The target is a JAB domain-containing protein from Hyphomicrobiales. The site on it consists mostly of loops, which mix aromatic and charged side chains.

Target sequence: MIEPQLTFSVGRIAVQVAKEALATFAANRQLRFYQREAGGQLFARVRGNDWEIVTATGPRSRDRRGRFSFWPHRASEQKEIFEHHALGLDYVGDWHTHPEDAPKPSSDDLTSIGEIVRRSTHHLPGFLLLIVGRKPLPEGLWASFHSTGGKSSSAVFNPPRCSDVEATSPAQKV

Starting minibinder, 69 residues: QEFTPEQVAAGDEFFFSYTPDNRPTAKEVIALLEKNNIEYERLPDGSIRLLPGGDEVTFNPSDLRPDDQ

Folding the sequences together gives this model.
């Protein structure tokens, strides 16, 4: 079992991200103007609404990469899905980098994940989109969940608590 | 074959003001490169190849928004 280093929730899904996947994100951040987008697939151990992302694949040598775009090589993606399934890991979504401090999905990103959710054969309630920016995680991470019903939810990473403030009801910052 | 610290700073300041939904034009990129003495060549497909970075530092047409003046 890989010890989680980052956790968050999107909609009803509790996500844990293993250290190896976080290392892949950090190694591929676009910290210099000349670096291209990197990206790949997310593979998780899925137990109901508890998703443990064990591996983030990519980039692959046959991917087409620009500074603002990423077009994965589809045969390589399908091979990855096959190989990870044999290890008990499910495809649960995509990741890629943006040359932004705190990234947001582009209109193309939203269209792409929506098509994947609608057109893929799968047993999950939806897929994740993770976008890795220039700031260290979690501040440099965008995370959203895109359901088969067309709804989406996004995560907001709160800063670490420095003091306790008692509240009469729970509140969630956005 | 590497950028100077001044060239990196200028490139970073310029390019990180753009996003996937708001990309620079070729004209804007070339203006930055010329202002900062970064050697480049235009390729037949419209790509801009930065010479200090070698072949791996190329801005292809998908990195650019069209010049629409």
């Amino acid at each position: 079992m890989i010890e989680p280093q980052l956790t968050f929730s999107v909609g009803r899904i509790a996500v844990q991200v293993a250290k190896e996947a976080l290392a892949t994100f950090a190694a591929n951040r676009q910290l210099r103007f000349y670096q291209r987008e990197a990206g790949g697939q997310l593979f998780a151990r899925v137990r109901g609404n508890d998703w443990e992302i064990v591996t983030a694949t990519g980039p692959r040598s046959r991917d087409r990469r620009g500074r603002f775009s990423f077009w994965p090589h589809r045969a390589s993606e399908q091979k990855e899905i096959f190989e990870h399934h044999a290890l008990g890991l499910d495809y649960v979504g995509d990741w890629h980098t943006h040359p932004e401090d705190a990234p947001k999905p582009s209109s193309d990103d939203l269209t792409s994940i929506g098509e994947i959710v609608r057109r893929s054969t799968h047993h999950l309630p939806g897929f994740l989109l993770l976008i890795v920016g220039r700031k260290p995680l979690p501040e440099g991470l965008w995370a959203s969940f895109h359901s088969t019903g067309g709804k989406s939810s996004s995560a907001v990473f709160n800063p670490p608590r420095c003091s306790d403030v008692e509240a009469t009801s729970p509140a969630q910052k956005v | 074959q590497e950028f100077t610290p001044e060239q990196v700073a200028a490139g970073d300041e310029f390019f990180f003001s753009y996003t996937p939904d708001n990309r620079p034009t070729a004209k804007e990129v070339i203006a930055l490169l010329e202002k900062n003495n970064i050697e480049y060549e235009r390729l037949p497909d419209g790509s801009i190849r930065l010479l200090p970075g070698g072949d791996e530092v190329t801005f292809n047409p998908s990195d650019l928004r069209p010049d629409d003046q």

All structures and binding outcomes here are computed predictions, and none has been measured.

## Design 1

Q: Binder Phe15 touches target Phe33 and Arg67, binder Phe16 touches target Leu31, Arg32, Phe33, Pro99 and Arg134, and binder Phe59 touches Arg67. Could you say whether leucine in place of Phe15, aspartate in place of Phe16 and isoleucine in place of Phe59 are favourable together?

A: No, the prediction is unfavourable. Leu15 keeps only Phe33, Asp16 forms a salt bridge with Arg134, and Ile59 has no stable partner. Lost nonpolar contact probably outweighs the new charge pair, though no single substitution can be blamed.

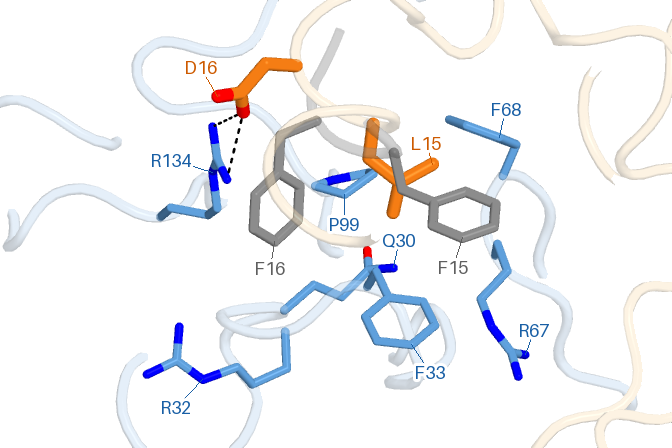
Aspartate in place of Phe16 and leucine in place of Phe15 near target Phe33 and Arg134, with old side chains gray, new ones orange and target residues blue. These views use one predicted model apiece and draw its polar contacts as dashes; the text counts only contacts that most of the models share.

## Design 2

Q: Binder Phe3 rests against target Phe33 and Tyr34. Lysine in its place: good idea or bad idea?

A: Bad idea; predicted binding drops. Lys3 makes no lasting contact, and binder Phe16 loses Phe33. A flexible, charged chain seems a poor match for these rings.

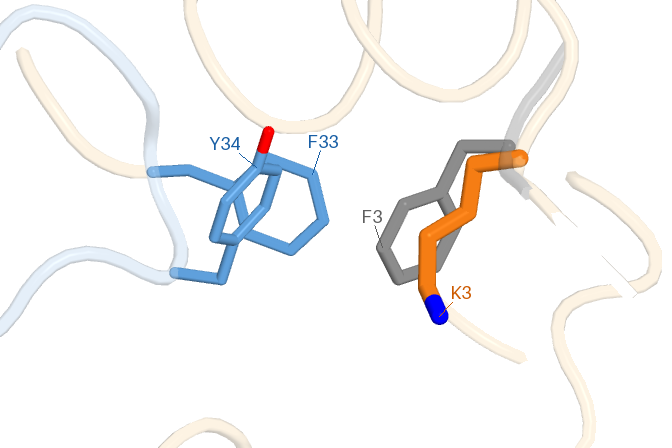
Lysine in place of Phe3, with target Phe33 and Tyr34.

## Design 3

Q: Binder Phe15 and Phe16 both touch target Phe33, while binder Pro20 meets target Phe68 and His98. If the running best acquires serine in place of Phe15, tryptophan in place of Phe16 and leucine in place of Pro20, which way does binding move?

A: Downward, most likely. The binder sits differently, with Ser15 and Trp16 against target Arg74, although Leu20 still reaches Phe68 and His98. The altered helix may fit its original patch less well.

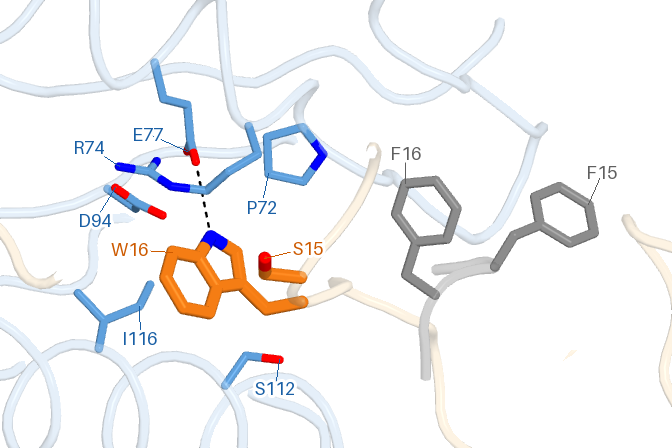
Tryptophan in place of Phe16 and serine in place of Phe15 near target Arg74 and Glu77, with the old binder laid onto the new pose.

## Design 4

Q: Binder Arg23 lies against target Phe68 and hydrogen-bonds to its backbone. Suppose tryptophan takes its place. What happens to binding?

A: It probably weakens greatly. The binder can no longer be placed reliably. A rigid indole presumably cannot reproduce arginine's long reach to that backbone.

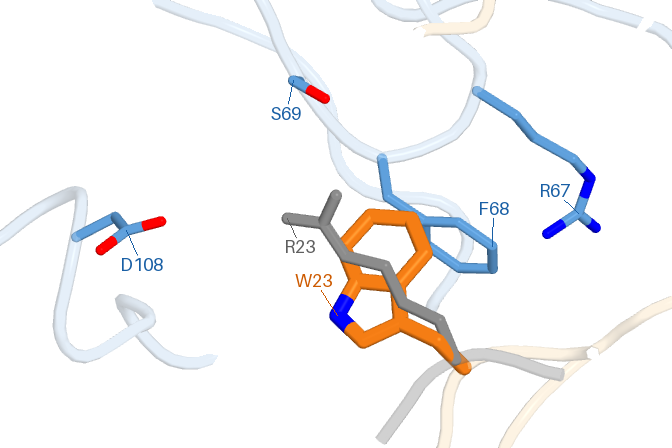
Tryptophan in place of Arg23, laid onto the earlier pose near target Phe68 and Ser69.

## Design 5

Q: Binder Phe16 and Leu50 touch target Phe33, and binder Asp63 hydrogen-bonds to the backbone of target Arg67. Does a design with isoleucine in place of Phe16, lysine in place of Leu50 and asparagine in place of Asp63 gain or lose affinity?

A: It loses a great deal of predicted affinity, and no dependable bound arrangement emerges. Placing a charge beside Phe33 may contribute, but the three effects cannot be separated.

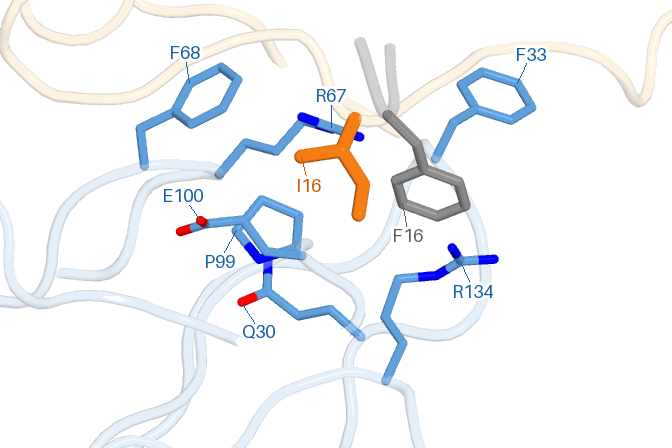
Isoleucine in place of Phe16, laid onto the earlier pose near target Phe33 and Pro99.

## Design 6

Q: Binder Gly11 grazes target Phe33, and binder Phe15 leans on it. Binder Asp12 hydrogen-bonds to its backbone and pairs with target Arg32. Are alanine in place of Gly11, phenylalanine in place of Asp12 and methionine in place of Phe15 favourable together?

A: No, they are predicted to be strongly unfavourable, and the binder's position becomes uncertain. Phenylalanine can make neither of aspartate's polar interactions, which is one plausible cause.

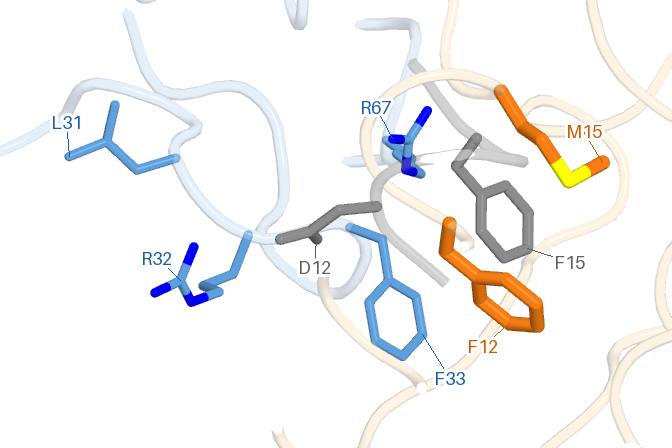
Phenylalanine in place of Asp12 and methionine in place of Phe15, laid onto the earlier pose near target Arg32 and Phe33.

## Design 7

Q: Binder Tyr18 touches target Phe68, binder Val57 touches target Tyr34, and binder Asn60 skims target Arg65 and Gly66. Phenylalanine in place of Tyr18, aspartate in place of Val57 and leucine in place of Asn60: good idea or bad?

A: Good idea; predicted affinity rises, and this design replaces the start as the running best. Phe18 keeps Phe68, and Leu60 lies against target Arg64 and Gly66. The backbones of binder Glu56 and Thr58 gain hydrogen bonds to target Arg67, and binder Ser62 gains one to target Ser69. The binder loop may sit more snugly, but the credit belongs to the set.

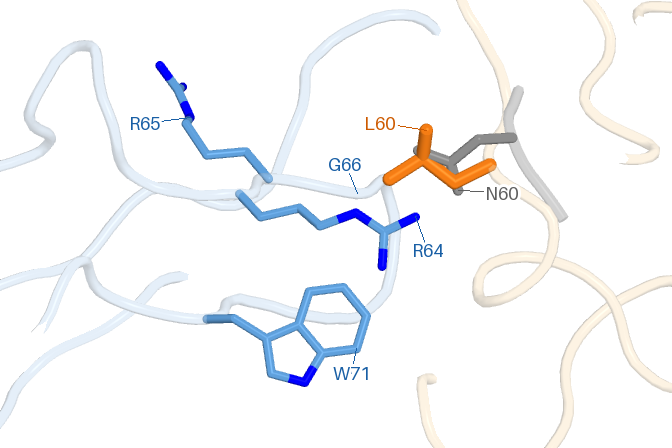
Leucine in place of Asn60, with target Arg64, Arg65 and Gly66.

## Design 8

Q: Binder Glu56 touches target Arg36, and its backbone hydrogen-bonds to target Arg67. With isoleucine in its place, which way does binding move?

A: Probably nowhere, so Glu56 stays. Ile56 only brushes Arg36 and lacks the hydrogen bond, suggesting that these contacts are dispensable.

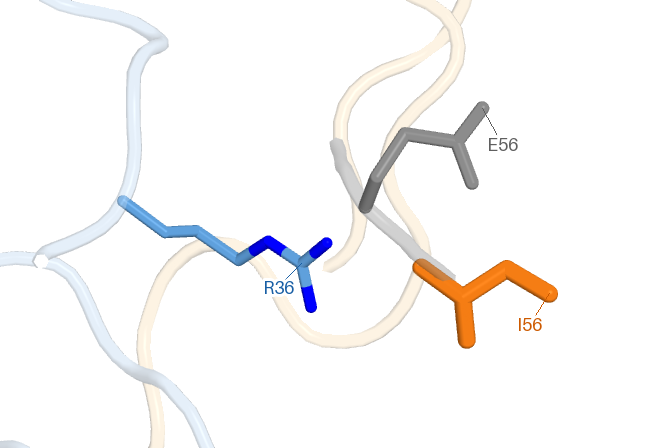
Isoleucine in place of Glu56, with target Arg36.

## Design 9

Q: Gly11, in the binder's first helix, scarcely reaches target Phe33. Suppose leucine takes its place. What happens to binding?

A: It likely improves, and Leu11 joins the running best. Leucine now sits against Phe33, plausibly filling space that glycine leaves empty, and it also suits a helix better. Other contacts shift: binder Phe16 gains target Gln30, for example, while binder Phe3 loses target Tyr34.

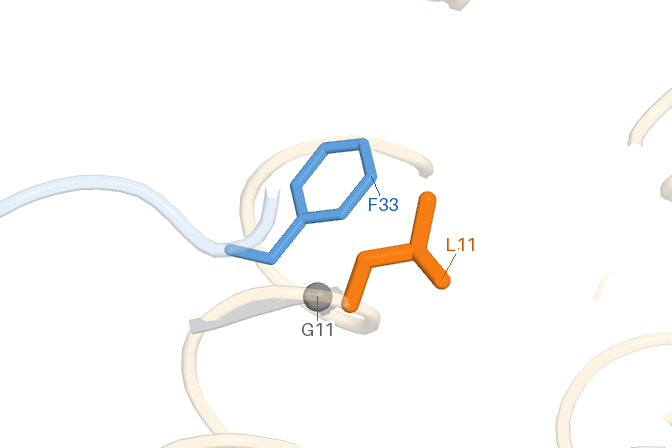
Leucine in place of Gly11, with target Phe33.

## Design 10

Q: Binder loop residue Thr19 touches target Glu100. Does arginine in its place gain or lose affinity?

A: Neither; predicted affinity is about unchanged, and Thr19 stays. Arg19 touches Glu100 without forming a salt bridge, so the opposite charges appear to add little.

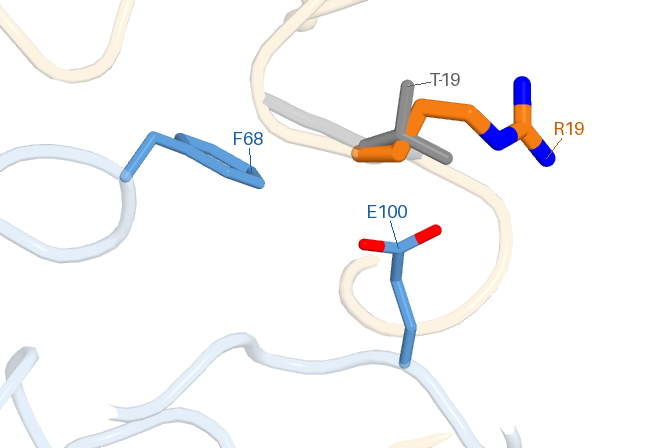
Arginine in place of Thr19, with target Phe68 and Glu100.

## Design 11

Q: Binder Phe15 now touches target Phe33, Arg67, Phe68 and Pro99. Could you say whether valine in its place is favourable?

A: Yes, it is predicted to be, and Val15 is carried forward. It retains only Phe33 and Arg67, but binder Asp63 gains contact with Phe68, and the backbone of binder Thr58 hydrogen-bonds to target Arg36. A compact side chain may let that binder loop settle closer.

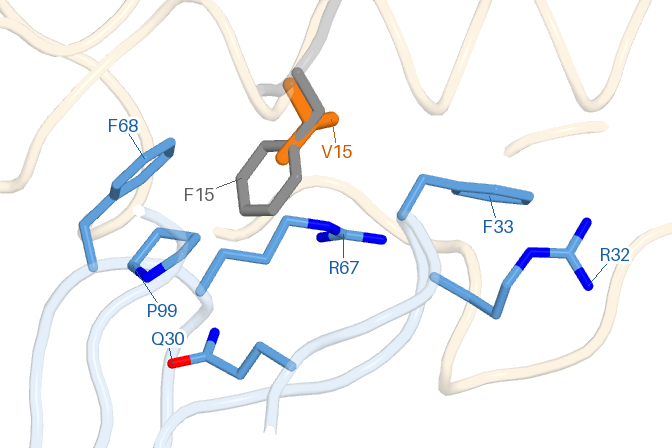
Valine in place of Phe15, with target Phe33, Arg67 and Phe68.

## Design 12

Q: Binder Asp12 bonds to target Arg32 and Phe33, binder Arg23 bonds to target Phe68, and binder Phe59 rests on target Arg67. Asparagine in place of Asp12, alanine in place of Arg23 and methionine in place of Phe59: good idea or bad?

A: Bad idea; predicted binding drops sharply, leaving no trustworthy model of the complex. Asparagine lacks the charge for a salt bridge, and alanine's side chain cannot hydrogen-bond. Either loss could matter, as could the missing ring.

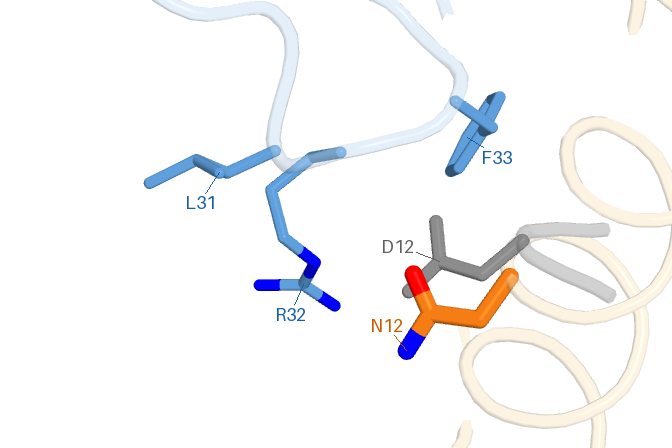
Asparagine in place of Asp12, laid onto the earlier pose near target Arg32 and Phe33.

## Design 13

Q: Binder Glu56, Phe59 and Leu60 now touch target Tyr34, Arg67 and Arg36, respectively. With tyrosine in place of Glu56, lysine in place of Phe59 and arginine in place of Leu60, which way does binding move?

A: Far downward, most likely. Tyr56 reaches target Phe33 and Tyr34, but Lys59 finds no stable contact, and Arg60 sits close to the like-charged Arg36. This arginine-rich surface probably repels the added positive charge.

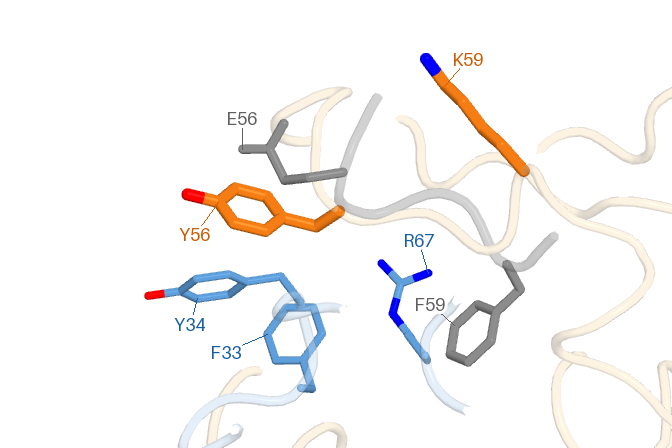
Tyrosine in place of Glu56 and lysine in place of Phe59 near target Tyr34 and Arg67, with the old binder laid onto the new pose.

## Design 14

Q: Binder helix residue Val8 lightly brushes target Arg32 and Phe33. Suppose aspartate takes its place. What happens to binding?

A: Probably very little, so Val8 stays. Asp8 forms a salt bridge with Arg32, while binder Thr58 loses its bond to target Arg36. Arg32 already pairs with binder Asp12 and may gain little from another partner.

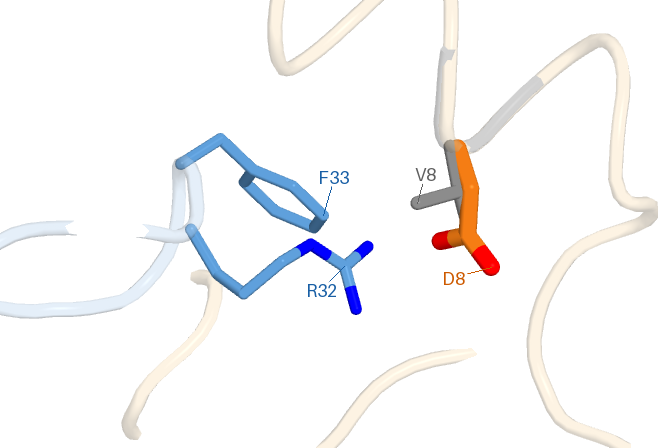
Aspartate in place of Val8, with target Arg32 and Phe33.

## Design 15

Q: Binder Leu11 lies against target Phe33. Does phenylalanine in its place gain or lose affinity?

A: Neither; predicted affinity holds about steady, and Leu11 stays. Phe11 meets the same ring, as binder Val8 now does, but binder Val15 loses target Arg67 and binder Asp63 loses target Phe68. The extra bulk seems merely to trade contacts.

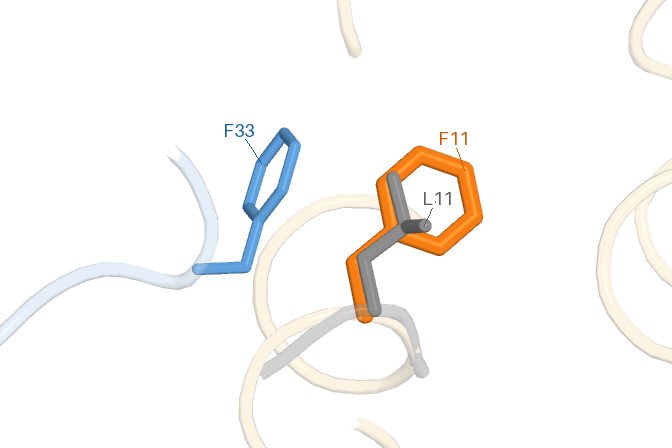
Phenylalanine in place of Leu11, with target Phe33.

## The overall best

Design 11 is predicted to bind far better than the start, with a confidently modelled interface. It carries Leu11, Val15, Phe18, Asp57 and Leu60.

Final sequence: QEFTPEQVAALDEFVFSFTPDNRPTAKEVIALLEKNNIEYERLPDGSIRLLPGGDEDTFLPSDLRPDDQ

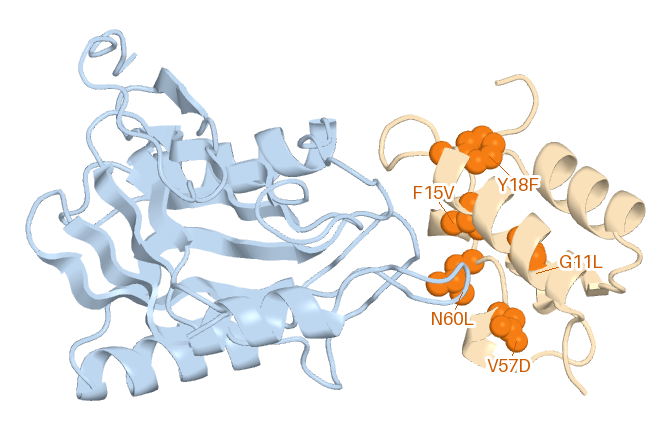
The final complex, with the target pale blue, the binder pale orange and side chains that differ from the start as orange spheres.

The predictions favour nonpolar cover around target Phe33: binder Phe3, leucine or phenylalanine at position 11, and a compact valine at 15. They also favour keeping binder Arg23 for the backbone of target Phe68. Combined substitutions suggest, less directly, keeping binder Asp12 for target Arg32, binder Phe16 for target Leu31 and Pro99, and binder Phe59 for target Arg67.

Binder positions 8, 19 and 56 appear more tolerant, while the loop spanning 55 to 63 seems best when its backbone can hydrogen-bond to target Arg36 and Arg67. The predictions argue against positive charge in that loop, lysine beside target Phe33, and giving up the polar side chains that grip the target's backbone.